# A helical minibinder against the DMP19 C-terminal domain

The surface covered by this binder was almost entirely helical, with a run of acidic side chains beside a patch of aromatic, aliphatic and small polar ones. It belongs to a DNA mimic protein DMP19 C-terminal domain-containing protein from Betaproteobacteria. All structures and effects on binding described here were computed, and none was checked by experiment.

Target sequence: MLPWNLEDWITDAGADVLEKHDADASSLSAIENAVYQVWLLDTEARNGGLSQYFCNHGRQQWAACQAAIAAVGLTSFPAFARALNAIVAGAEDPYAAIRQQGDPAEDLWYGYQSAIVQELKEAYNSAL

Starting binder, 63 residues: SEEERARLKRFIELLLRILKVKGEEFEEIYAEAVEAALRVLDETGSAREAHKAGGRVIAERLR

Predicted structure:
């Protein structure tokens, strides 16, 4: 679980960038796009775990997330990405691959969440 | 707490927006999902279980 200040921050920042994204997706700066992608991942992980993220958004969204993070250079995200890709990169169906492994795979995000959201908040505030 | 309840309502609202639910369908699903999530929060004290309860209602309604 995130500390409340980080949870409130990612929710507020995510809502703001969602509004901007809905109006014009190309208007997001690199850091705003990173916020959007991490927030989307976090929201779906809370919804139904990482399998739900792939169910609703697909492998293309995961590729976009990784590209967005690379563009801003978050150092805490690659370890999470390696762990998730160990499950999904070779799989024909990421949803099924995650579900087959059960709760450790479904809840993988939560082991990396606090460090990633804190770093993202710091990067976002620096780019303002 | 009231803060946890507000966070759950906001989560459900934003999840429905991500999933492109609008209009009367939004209002109907939102009310049902919030009711389910708050019930689970009250019964279990678990925000994580409450989030999943709201998500299950949304998924069932969008089938």
């Amino acid at each position: 679980m995130l500390p409340w200040n980080l949870e409130d921050w990612i929710t507020d920042a995510g809502a703001d960038v969602l509004e901007k994204h809905d109006a014009d997706a190309s208007s997001l700066s690199a850091i705003e796009n990173a916020v959007y992608q991490v927030w989307l991942l976090d929201t779906e992980a809370r919804n139904g775990g990482l399998s739900q993220y792939f169910c609703n958004h697909g492998r293309q969204q995961w590729a976009a997330c990784q590209a967005a993070i690379a563009a801003v250079g978050l150092t805490s995200f690659p370890a999470f990405a390696r762990a998730l890709n160990a499950i999904v990169a070779g799989a024909e169906d990421p949803y099924a691959a995650i579900r087959q492994q059960g709760d450790p795979a479904e809840d993988l995000w939560y082991g990396y969440q606090s460090a990633i959201v804190q770093e993202l908040k710091e990067a976002y505030n620096s780019a303002l | 707490s009231e803060e946890e309840r507000a966070r759950l309502k906001r989560f459900i609202e934003l999840l429905l927006r991500i999933l492109k639910v609008k209009g009367e369908e939004f209002e109907e699903i939102y009310a049902e999902a919030v009711e389910a999530a708050l019930r689970v929060l009250d019964e279990t004290g678990s925000a994580r279980e409450a989030h999943k309860a709201g998500g299950r209602v949304i998924a069932e309604r969008l089938r």

The binder laid its first helix across this surface, with further contacts from the following loop and helix 3. Each new design was made from the best one so far, the working design, and compared with it.

## The middle of helix 1 and its neighbor on helix 3

The first swap, F11H, replaced a helix 1 phenylalanine that lay against target T43, R46 and N47. Predicted affinity was far lower, and the binder could not be placed with confidence. Histidine is smaller and more polar, so it probably covered this patch poorly.

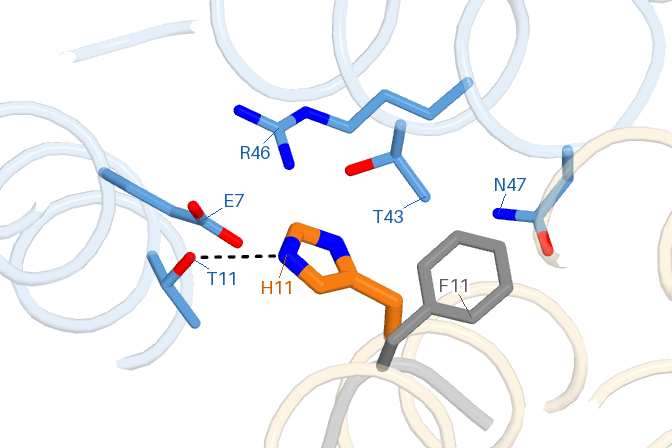
F11H, with the old side chain in gray, the new one in orange, and target E7, T11, T43, R46 and N47 in blue. The close-ups each come from a single predicted structure, whose polar contacts are dashed; the discussion ignores those that don't recur across predictions.

Next door, binder R10 touched target T11 and D12 and formed a salt bridge with the latter. R10Y was strongly disfavored by the calculation. There was no reliable pose to inspect, but losing a positive charge beside an aspartate is a plausible cause.

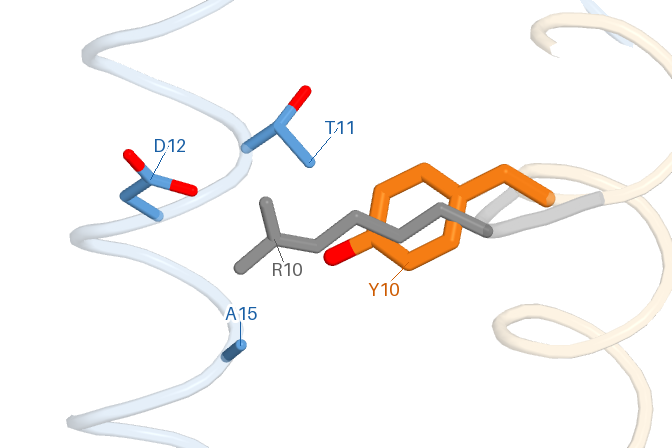
R10Y beside target T11, D12 and A15.

On helix 3, H51W enlarged a side chain that rested against target R46. The swap was predicted to destabilize the complex severely. The binding geometry became uncertain, so it is only a guess that the indole was too bulky for the space.

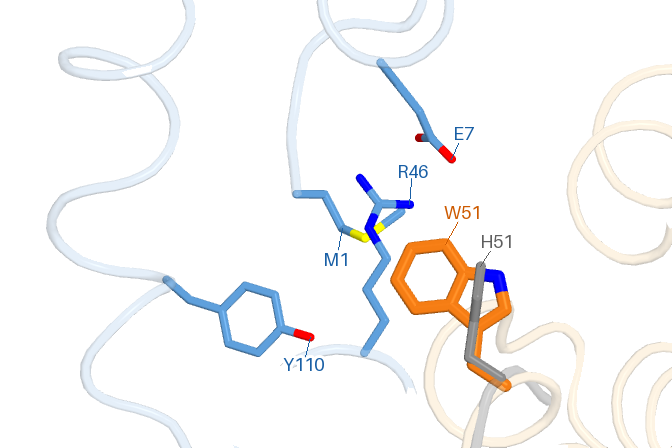
H51W laid onto the earlier design's pose, near target M1, E7, R46 and Y110.

## The C-terminal end of helix 1

Binder L19, at the end of the helix, contacted target N56. With L19Y, predicted affinity was higher, and this became the working design. The tyrosine stayed against N56 and hydrogen-bonded to target E44, N47 and N56. Elsewhere, binder R7 gained contact with target E7, while binder L15 lost target T43. The gain likely came from a hydroxyl that engaged polar groups leucine could not satisfy.

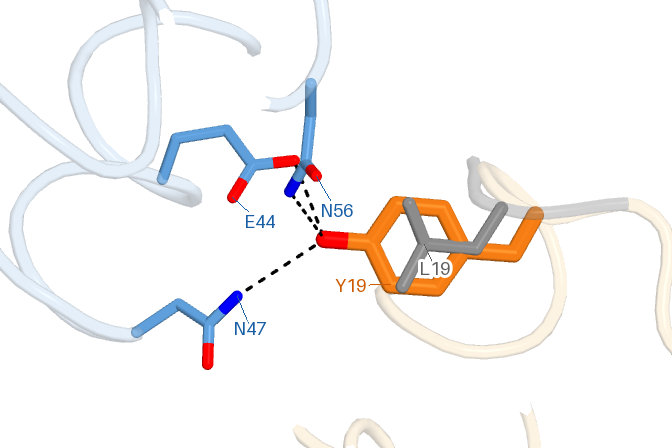
L19Y among target E44, N47 and N56.

I18L changed the branching of a side chain nestled against target W39, L40 and T43. The calculation favored it, and it was carried forward alongside Y19. The leucine kept W39 and L40 but gave up T43, so the contacts alone do not explain the improvement. Leucine's greater preference for helices, or a more comfortable fit, may have contributed.

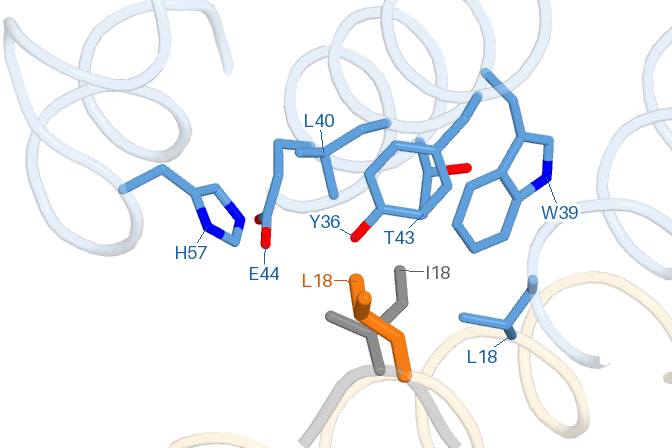
Binder swap I18L with surrounding target residues, including Y36, W39, L40 and T43.

One turn back, binder L15 now leaned only on target N47. L15N lowered predicted affinity. The asparagine did hydrogen-bond to N47, but binder Y19 lost its bonds to target N47 and N56. The new polar group seems to have disturbed a network worth more than the bond it added.

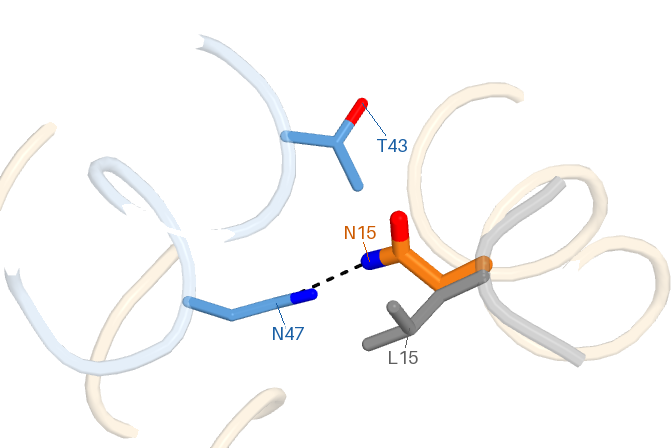
L15N next to target T43 and N47.

Binder R17 had begun with salt bridges to target E19 and D22, but in the working design it retained only its contact with target L18. R17L left predicted affinity about the same and was not kept. The leucine merely grazed target L18 and D22, and binder E4 lost contact with target W4. Arginine was apparently contributing little here by this stage.

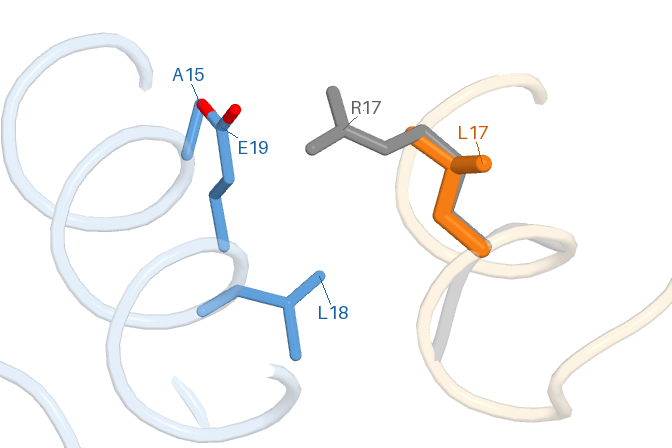
R17L facing target A15, L18 and E19.

## The central patch and the helices behind it

L38V shortened a helix 2 residue that had no lasting contact with the target. The calculation was essentially indifferent, and L38 stayed. Valine did not engage the target either, which probably explains the lack of effect.

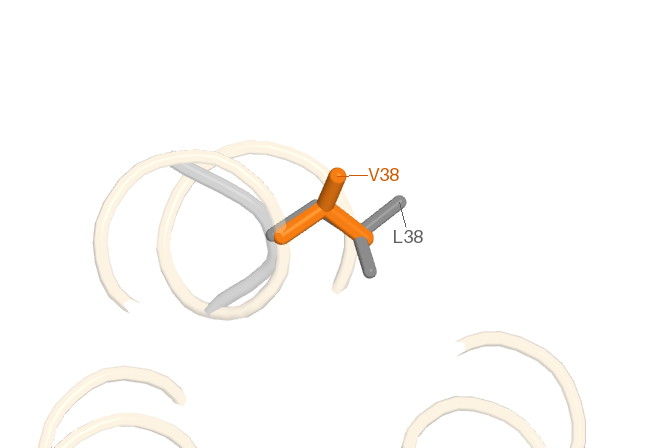
L38V, with no target residue near enough to be drawn.

Back on helix 1, L14 sat against target A15 and W39. L14F was predicted to destabilize the complex greatly. The phenylalanine touched target T11 and A15 but no longer W39, suggesting that the rigid ring could not settle where leucine had fitted.

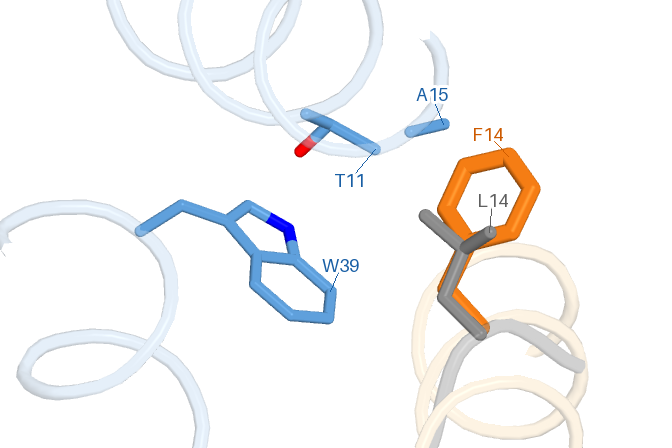
L14F with target T11, A15 and W39.

F11W put a larger ring system where binder F11 met target T43, R46 and N47. Predicted affinity hardly moved, and phenylalanine was retained. Tryptophan reached the same residues, so the site appeared to accept extra aromatic bulk without rewarding it.

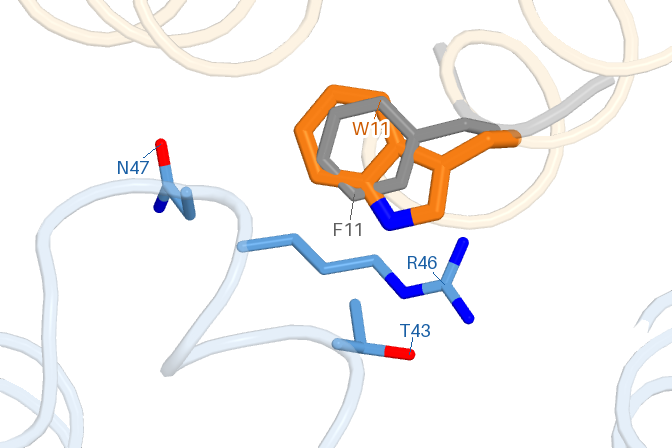
F11W against target T43, R46 and N47.

On helix 3, G55 only brushed target N47. G55F was neither favored nor disfavored to any clear degree, and the working design stood. The new ring lay against target N47 and Q52, and binder L18 picked up target L18, but binder F11 lost N47. The gains and the loss may have cancelled.

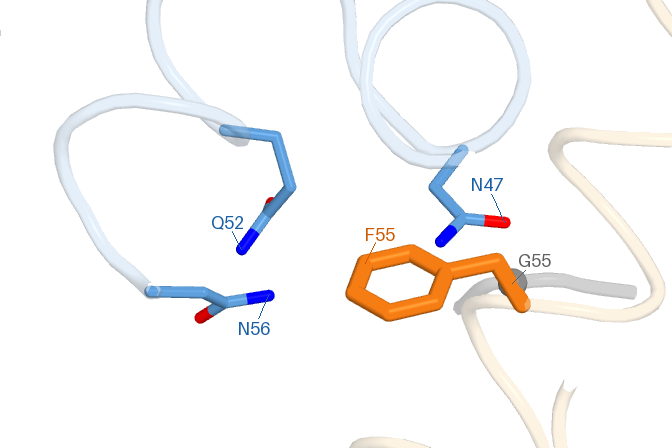
G55F near target N47, Q52 and N56.

## The N-terminal half of helix 1

Binder R7 lay along target W4 and formed a salt bridge with target D8. After R7V, predicted affinity was much lower. Valine touched only target E7, and binder E3 replaced binder E4 against W4. A short nonpolar side chain presumably could neither cover the tryptophan nor partner the aspartate.

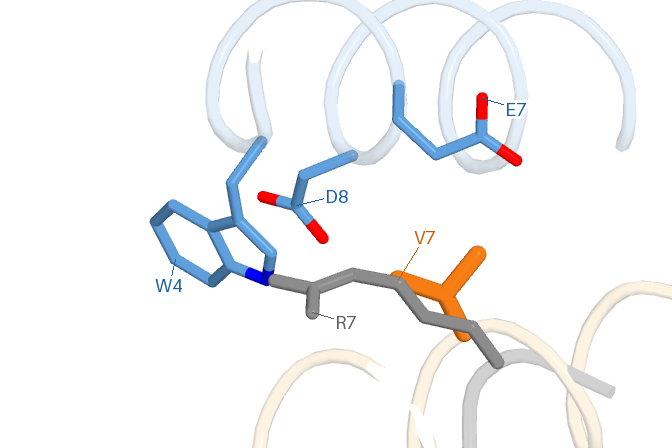
R7V beside target W4, E7 and D8.

R10A trimmed away the binder arginine that contacted target T11 and paired with D12. The calculation disfavored this design. Alanine kept only a glancing contact with T11, and the salt bridge was gone. Together with the tyrosine result, this suggests that the charge pair mattered.

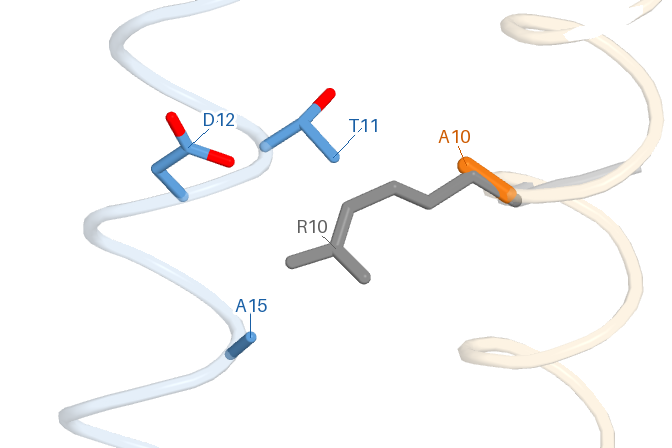
R10A opposite target T11, D12 and A15.

F11L substituted an aliphatic side chain for the binder ring covering target T43, R46 and N47. A large destabilization of the complex was predicted. Leucine held T43 and R46 but not N47; binder Y19 also lost its hydrogen bond to N47, and binder H51 came away from R46. New contacts from binder L15 to target T43 and from Y19 to target E44 did not compensate. Hydrophobicity alone seemed insufficient, perhaps because the broad ring also helped position its neighbors.

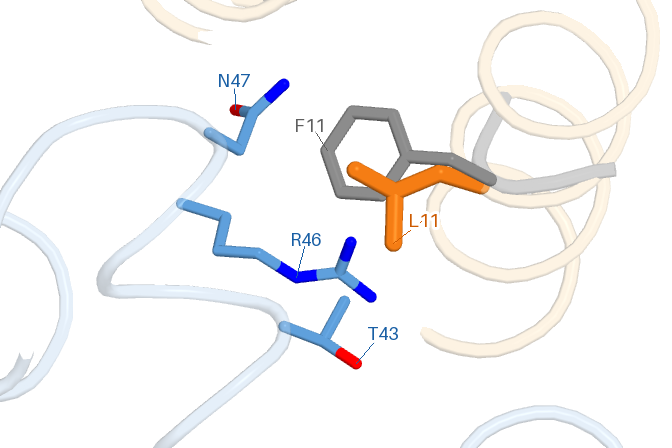
F11L with target T43, R46 and N47.

F11Y added a hydroxyl to that same ring over target T43, R46 and N47. Predicted affinity was about level with the working design, which kept F11. Tyrosine rested on R46 and hydrogen-bonded to the backbone of N47, apparently an even trade for the packing it gave up. Across this position, a ring at least as large as phenylalanine's seemed to be the requirement.

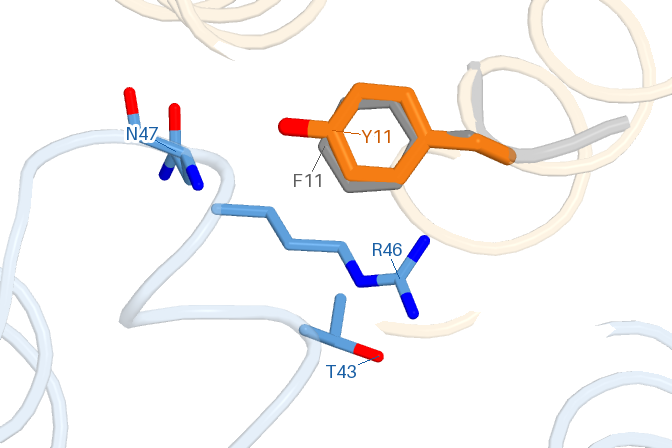
F11Y alongside target T43, R46 and N47.

R7H placed an imidazole where the binder arginine engaged target W4 and D8. The predicted stability of the complex was essentially unchanged, and R7 remained. Histidine contacted target W4 and E7 and hydrogen-bonded to D8, while binder E3 also reached W4. Unlike valine, it preserved both packing and a polar link, which suggests that a full salt bridge was not essential.

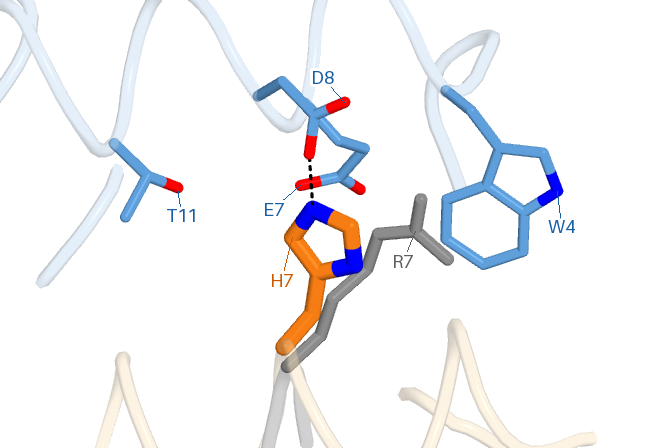
R7H among target W4, E7, D8 and T11.

## The interface as a whole

The best design carried L19Y and I18L, and its predicted affinity was far higher than that of the starting binder.

Final sequence: SEEERARLKRFIELLLRLYKVKGEEFEEIYAEAVEAALRVLDETGSAREAHKAGGRVIAERLR

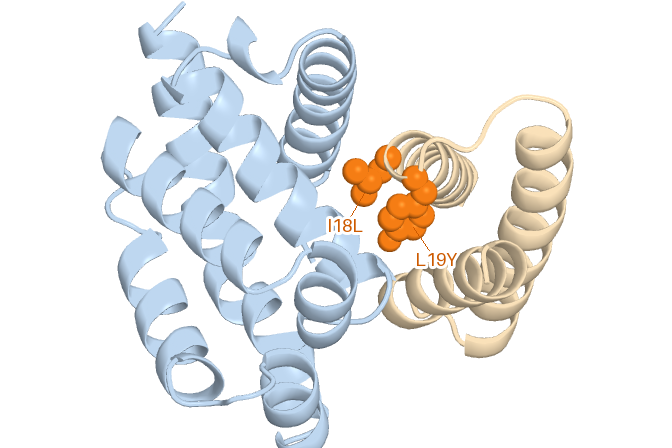
The final complex, with the target in pale blue, the binder in pale orange, and the side chains from I18L and L19Y as orange spheres.

The predictions favored a binder whose first helix carried most of the interface. At the center, they called for a large aromatic ring at binder position 11, over target R46, and for leucines at 14 and 18 against target W39. Tyrosine was preferred at 19, where it could bond to target E44, N47 and N56, with leucine beside it at 15. Along the acidic stretch, they favored arginine at 10 for target D12 and, at 7, arginine or histidine to cover target W4 while bonding to D8.

The choices to avoid, by the same predictions, were histidine or leucine at binder position 11, phenylalanine at 14, tryptophan at 51, a competing amide at 15, and swaps that cut the polar links to target D8 or D12. Binder positions 17, 38 and 55 tolerated the swap tried at each, but offered no predicted gain.